A minibinder against an iron-sulfur cluster assembly protein

The starting design is a helical minibinder of 67 residues that lays its second helix across the strands of its target, an iron-sulfur cluster assembly protein. All structures and outcomes described here are computed, not measured.

Target sequence: MSSIQNISTSNHISKVDSKYAKQVIDHFTNPRNVGKFDDLSMVGTGMVGAPACGDVLKLQLKVNDKGIVEDSKFKTFGCGSAIASSSLASEMVRGKTLDECLKITNKDIAGQLALPPIKLHCSMLAEDAIKMAVSDIKNKLKSTA

Starting binder sequence: SPFTLEEIALIVKKGLEDYGPDDEDFQEMLKFFFKNFGIDKFSKEEIVKVFSKEDESLAKIYLKIFQ

Structure prediction before any mutation:
């Protein structure tokens, strides 16, 4: 009977686990910026995949004429950590210049989400999508300038 | 890529549940997935057979993308 009461003390472990997982759960169940842009003229697109886990991410960054990301959209299919990483990355890029977006790392994303080591490939995917989307819009801006 | 056709079918089924078969971005992501994740090593007959066994809508979206 007293060992069953120790399950109540494991609520502190549960709270730590809940705190550890809360940001993942929040971004997974309430993903931000899911969608697409119809007008792609000022939009950079990055499509990336992680073959080992079957995740695919399409990230779009919409920039203003000063090169600042004013909006972002994504779609993904794969694991919940991929959804959470993509959702957070889509928030992190808003209000940043393209060069500032390139400084966002998998460590920044994984750290904010408190991803366990086995899920770090999901934050790598998000970083790669940012890099590819930035490269795409930079090329578009060169072509239209 | 180490995925069996059965595993691929389940991955695609999850995406169908999230986006539906007519979402253009989902279709684009599926093309990318099939091209890069080793599905081309299987024959169309094998893919359709396994996908149909899992869910007929999987075979339909595969054939729609690769007709």
């Amino acid at each position: 009977m007293s060992s069953i009461q120790n399950i109540s003390t494991s609520n502190h472990i549960s709270k730590v686990d809940s705190k550890y997982a809360k940001q993942v759960i929040d971004h997974f169940t309430n993903p931000r910026n899911v969608g697409k842009f119809d007008d792609l003229s000022m939009v950079g697109t990055g499509m990336v995949g992680a073959p080992a886990c079957g995740d695919v991410l399409k990230l779009q960054l919409k920039v203003n004429d000063k090169g600042i990301v004013e909006d972002s959209k994504f779609k993904t299919f794969g694991c919940g950590s991929a959804i959470a990483s993509s959702s957070l990355a889509s928030e992190m890029v808003r209000g940043k210049t393209l060069d500032e977006c390139l400084k966002i790392t998998n460590k920044d994303i994984a750290g904010q989400l408190a991803l366990p080591p086995i899920k770090l490939h999901c934050s790598m995917l998000a970083e790669d999508a940012i890099k590819m989307a930035v490269s795409d819009i930079k090329n578009k801006l060169k072509s239209t300038a | 890529s180490p995925f069996t056709l059965e595993e691929i079918a389940l991955i695609v089924k999850k995406g169908l549940e999230d986006y539906g078969p007519d979402d253009e971005d989902f279709q684009e992501m599926l093309k990318f997935f099939f091209k890069n994740f080793g599905i081309d090593k299987f024959s169309k007959e094998e893919i359709v057979k396994v996908f149909s066994k899992e869910d007929e809508s999987l075979a339909k979206i595969y054939l729609k993308i690769f007709q």

The binder's Met29, Phe32, Phe33 and Phe37 gather around target Val56, while its Ile11, Phe26 and Leu30 meet target Phe77. Alongside them, the binder's Asp23, Glu24, Asp25 and Glu28 face target Lys36, Lys58 and Lys75. Every mutation is made in the binder, on the best design so far, called the reference.

The first design changes aspartate 25 to threonine. The aspartate, on helix 2, touches target Lys36 and forms salt bridges with Lys58 and Lys75. Predicted affinity is lower. No reliable pose emerges, plausibly because a neutral threonine cannot pair with the lysines' charges.

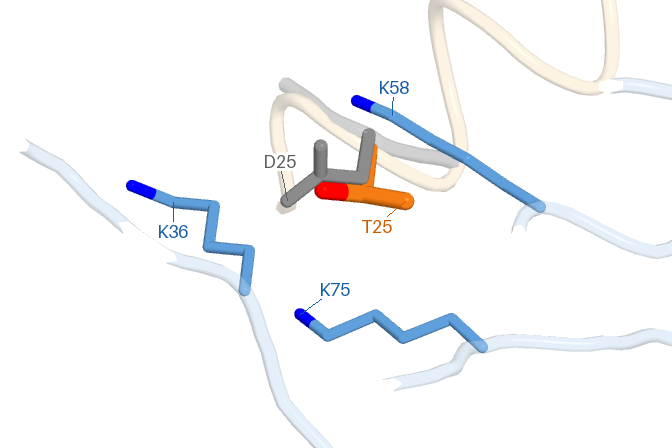
Aspartate 25 to threonine, with the old side chain in gray, the new one in orange, and target Lys36, Lys58 and Lys75 in blue. Only one of the repeated predictions is pictured each time, with dashes for its possible hydrogen bonds; the text goes by what most predictions agree on, which may be fewer bonds.

Leucine 30 to serine replaces a helix 2 side chain that rests on target Phe77. The design scores below the reference, and its placement is uncertain. A small polar serine probably leaves the aromatic ring poorly covered.

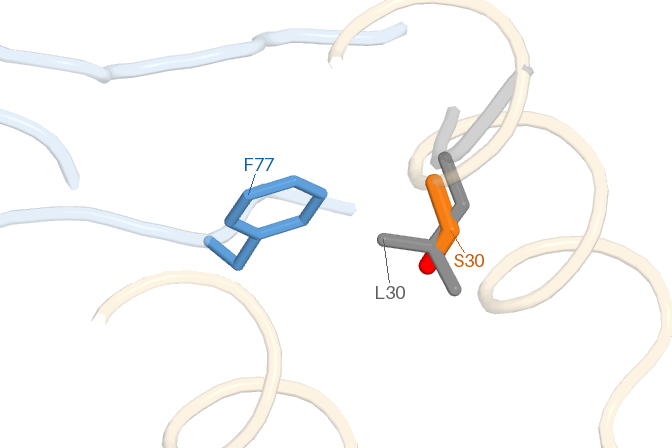
Leucine 30 to serine beside target Phe77, with the variant overlaid on the earlier pose.

The next design combines tyrosine 19 to tryptophan, methionine 29 to valine and phenylalanine 37 to methionine. The tyrosine, on helix 1, touches target Lys75 and hydrogen-bonds to the Thr76 backbone. The methionine lies among target Met47, Val56, Lys58 and Lys75 through Phe77, and the phenylalanine covers target Gly49 through Pro51, Gly54 and Val56. The calculation disfavors the combination and finds no dependable pose. The loss cannot be assigned to any one mutation.

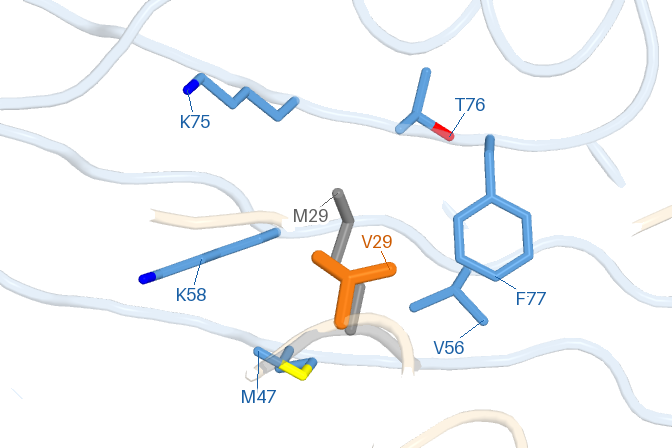
Methionine 29 to valine among target Met47, Val56, Lys58 and Phe77, overlaid on the earlier pose.

Leucine 30 to tryptophan puts a large ring where the leucine meets target Phe77. Predicted binding is weaker, with no clear docking arrangement. Since serine also loses here, the site seems to suit a nonpolar side chain of moderate size.

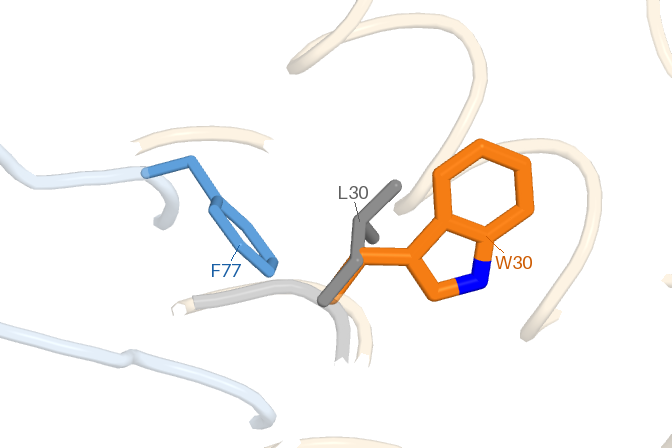
Leucine 30 to tryptophan beside target Phe77, overlaid on the earlier pose.

On helix 1, isoleucine 11 to tryptophan enlarges another neighbor of target Phe77. This design scores below the reference. Its pose is unresolved, and the indole may be too bulky to fit between helix and target.

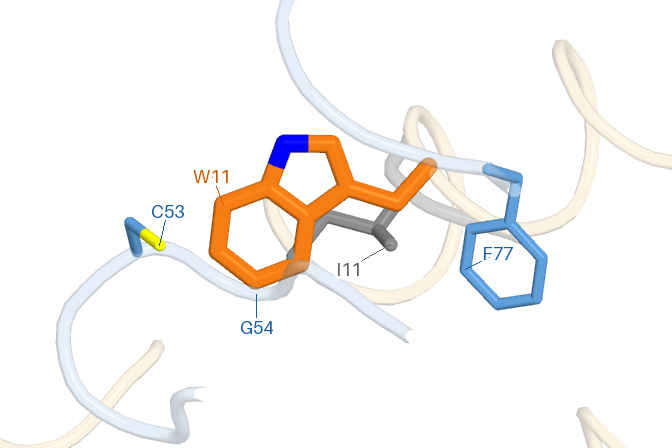
Isoleucine 11 to tryptophan near target Cys53, Gly54 and Phe77.

Methionine 29 to isoleucine alters the middle of the interface, where the methionine reaches target Met47, Val56 and Phe77. Predicted affinity is lower, and the binder cannot be placed reliably. A shorter, branched side chain probably cannot follow the surface as flexible methionine does.

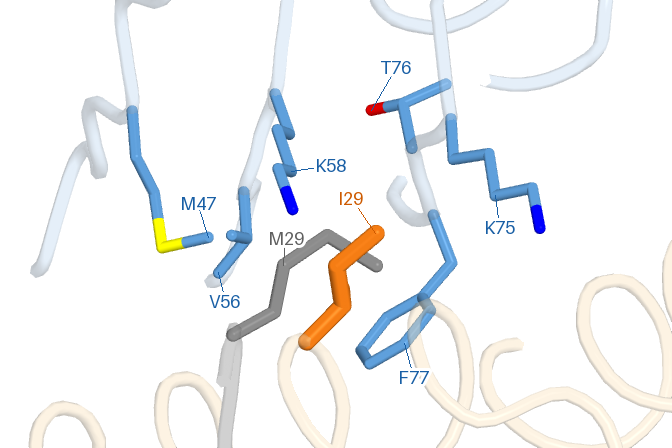
Methionine 29 to isoleucine among target Met47, Val56, Lys58 and Phe77.

Glutamate 28 to arginine reverses the charge of a helix 2 residue that leans on target Met47 and pairs with Lys58. The mutation is disfavored by the calculation. No trustworthy pose results, but repulsion from the lysine is a likely cause.

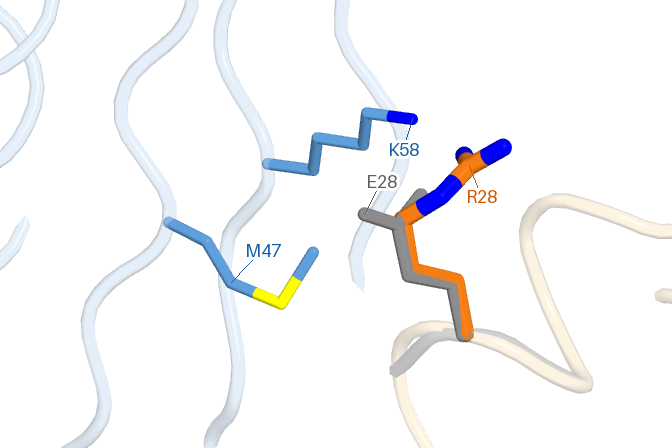
Glutamate 28 to arginine near target Met47 and Lys58, overlaid on the earlier pose.

Methionine 29 to glutamate brings an acid to a position touching both the target's nonpolar patch and its Lys58 and Lys75. Predicted binding is weaker, and the geometry is uncertain. Burying a carboxylate presumably costs more than the nearby lysines repay.

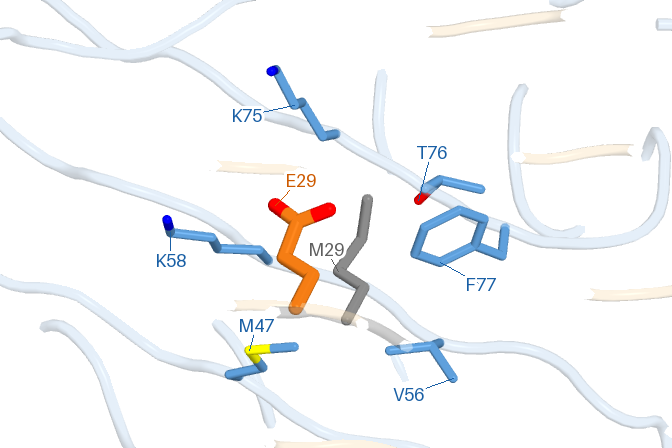
Methionine 29 to glutamate among target Val56, Lys58, Lys75 and Phe77.

Glutamate 24 to tyrosine exchanges an acid early in helix 2, salt-bridged to target Lys36, for an aromatic ring. The design scores below the reference, which is still the starting sequence. It has no well-defined pose, perhaps because the charge pair helps to orient the helix.

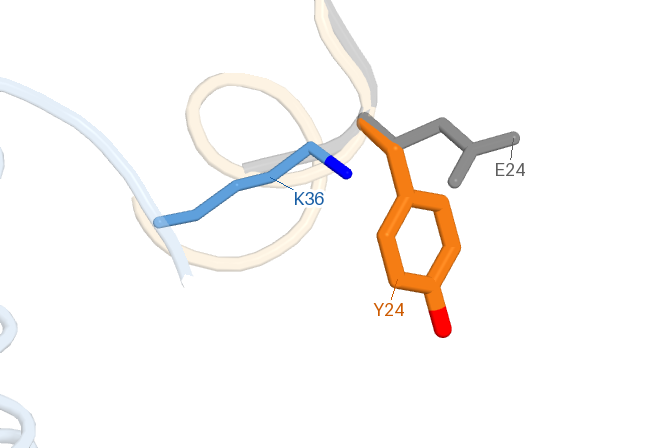
Glutamate 24 to tyrosine beside target Lys36.

At the other end of helix 2, phenylalanine 37 to glutamine replaces the ring lying over target Gly49, Ala50, Pro51, Gly54 and Val56. Predicted affinity is higher, and this design becomes the reference. Gln37 hydrogen-bonds to the backbone of target Pro51, and binder Pro2 gains contact with target Ala52. This stretch of small target residues leaves backbone accessible, which may suit an amide better than a ring.

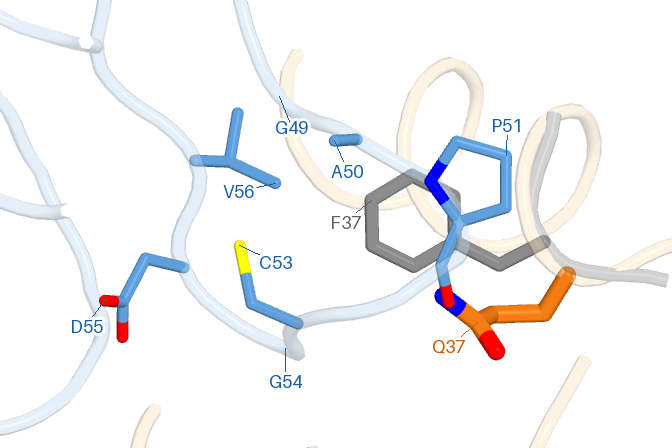
Phenylalanine 37 to glutamine near target Gly49, Pro51, Gly54 and Val56.

Asparagine 36 to glutamate changes the adjacent residue, which hydrogen-bonds to the backbone of target Gly49. The calculation favors the mutation, and it is carried forward. Glu36 gives up that bond and lies against target Gly49 and Pro51. Its longer reach may improve the fit, and glutamate generally suits a helix better than asparagine.

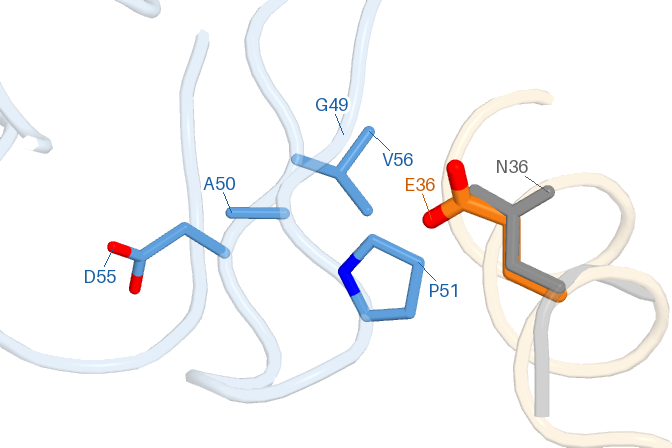
Asparagine 36 to glutamate near target Gly49, Ala50 and Pro51.

Aspartate 40 to glutamate lengthens a loop residue that makes no lasting contact with the target. Predicted binding is essentially unchanged, so the reference keeps its aspartate. The glutamate also stays clear of the target, which probably explains the indifference.

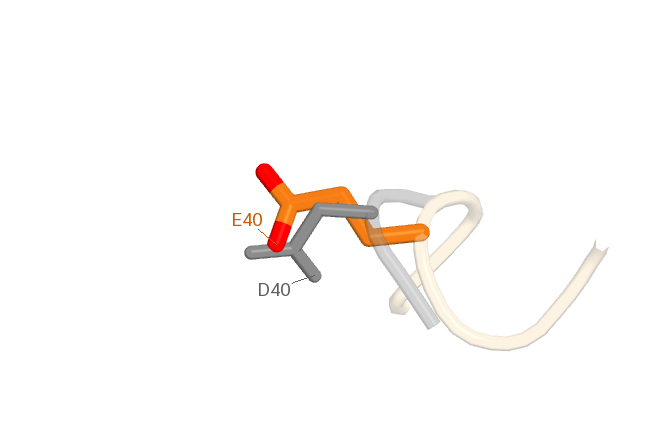
Aspartate 40 to glutamate, with no target residue near enough to draw.

Aspartate 25 to glutamine substitutes a neutral amide for the acid set among target Lys36, Lys58 and Lys75. Predicted affinity is much lower, and the binder has no convincing pose. As with threonine, hydrogen-bonding ability appears to be no substitute for charge.

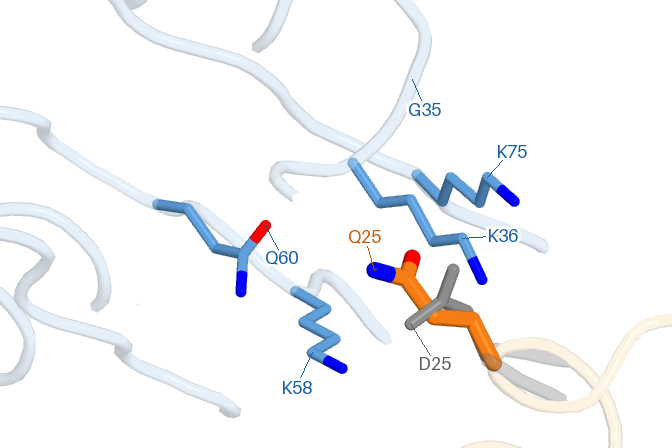
Aspartate 25 to glutamine near target Lys36, Lys58 and Lys75, overlaid on the earlier pose.

Glutamine 37 to isoleucine puts a nonpolar side chain where the amide bonds to the backbone of target Pro51. The design scores below the reference. Ile37 finds no consistent partner, binder Pro2 leaves target Ala52, and binder Glu36 leaves target Gly49. The glutamine's hydrogen bond may therefore steady this whole edge of the interface.

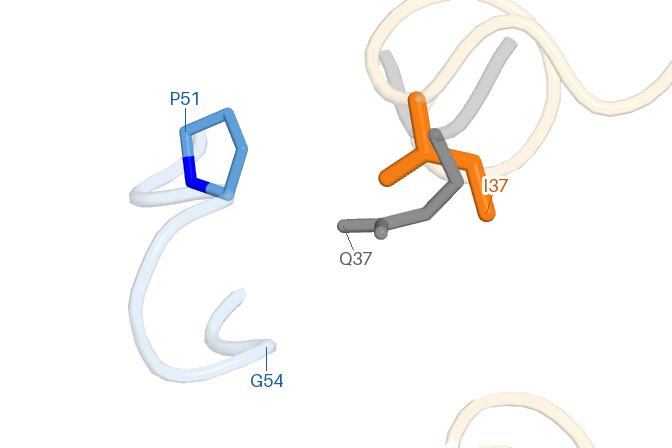
Glutamine 37 to isoleucine near target Pro51 and Gly54.

Phenylalanine 3 to leucine trims a residue in the binder's opening loop that sits against target Ala52, Cys53 and Gly54. Predicted binding is stronger, and the design becomes the reference. Leu3 only grazes target Pro51 through Gly54, while binder Pro2 loses target Ala52 and binder Met29 loses target Thr76. These sparser contacts do not explain the gain.

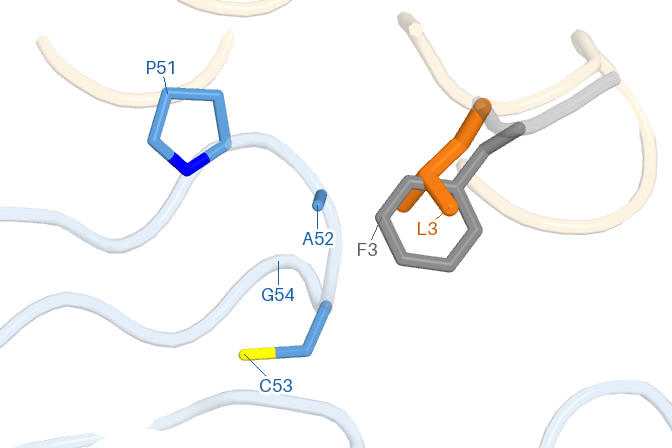
Phenylalanine 3 to leucine near target Pro51 through Gly54, with the old binder overlaid on the new pose.

Another design joins isoleucine 8 to methionine and aspartate 18 to arginine, both on helix 1, with phenylalanine 66 to methionine on helix 4. None of the old residues engages the target consistently. The design scores above the reference, and all three mutations are kept. Arg18 now reaches target Ile83, while both methionines remain outside the interface. The arginine's long aliphatic stem may add useful packing, but its share of the gain is not isolated.

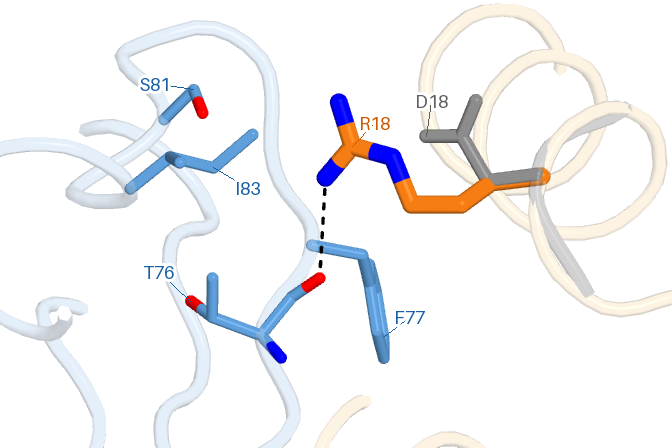
Aspartate 18 to arginine near target Thr76, Phe77, Ser81 and Ile83.

Aspartate 25 to alanine leaves a methyl group in place of the acid that touches target Lys36 and bridges Lys58 and Lys75. The calculation strongly disfavors it. Ala25 touches only target Lys75, without a salt bridge. Binder Met29 regains target Thr76, but binder Ile11 loses target Gly78 and Cys79. Threonine, glutamine and alanine differ in shape and all lose, which points to the missing charge.

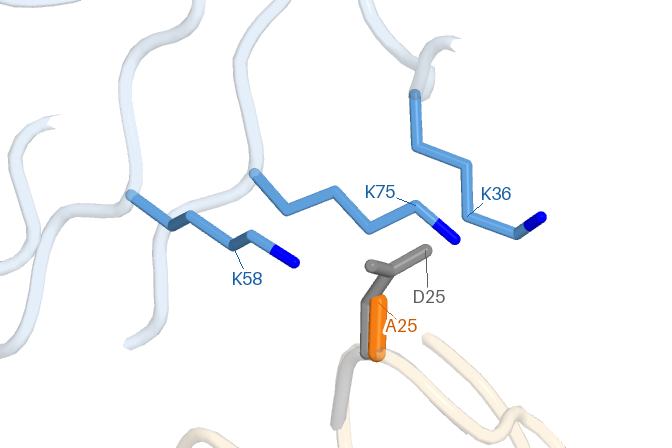
Aspartate 25 to alanine among target Lys36, Lys58 and Lys75.

The best design overall carries phenylalanine 3 to leucine, isoleucine 8 to methionine, aspartate 18 to arginine, asparagine 36 to glutamate, phenylalanine 37 to glutamine and phenylalanine 66 to methionine. Its predicted affinity is far higher than that of the start, and its interface is modelled with confidence.

Final binder sequence: SPLTLEEMALIVKKGLERYGPDDEDFQEMLKFFFKEQGIDKFSKEEIVKVFSKEDESLAKIYLKIMQ

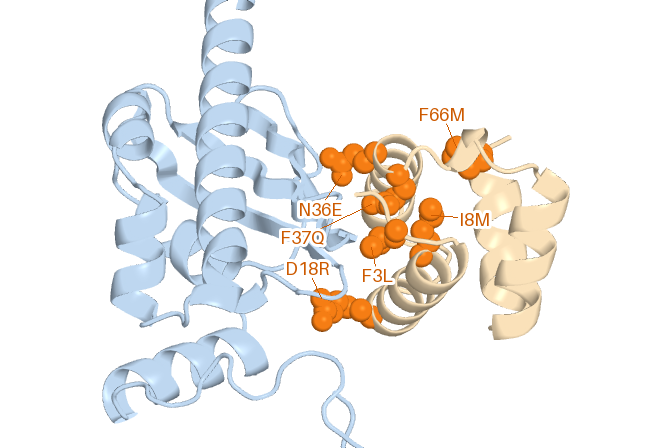
The final complex, with the target in pale blue, the binder in pale orange and the side chains that differ from the start as orange spheres.

The predictions favor a binder whose second helix presents a nonpolar center with polar ends. In the center, flexible Met29 works with Phe32 and Phe33 to cover target Met47, Val56 and Phe77, while binder Ile11, Phe26 and Leu30 close around that same Phe77 and binder Tyr19 bonds to the backbone of target Thr76. Toward the target's lysines, the predictions favor acids at binder positions 24, 25 and 28, with the firmest evidence for Asp25. Toward target Pro51, they favor glutamate at 36, a hydrogen-bonding glutamine at 37, and leucine over phenylalanine at 3. Arginine at 18 is supported only together with the methionines at 8 and 66. The changes to avoid, by the same calculations, are neutralizing or reversing the lysine-facing acids, placing a branched or charged residue at 29, putting tryptophan at 11 or 30, shrinking 30 to serine, and making 37 nonpolar again.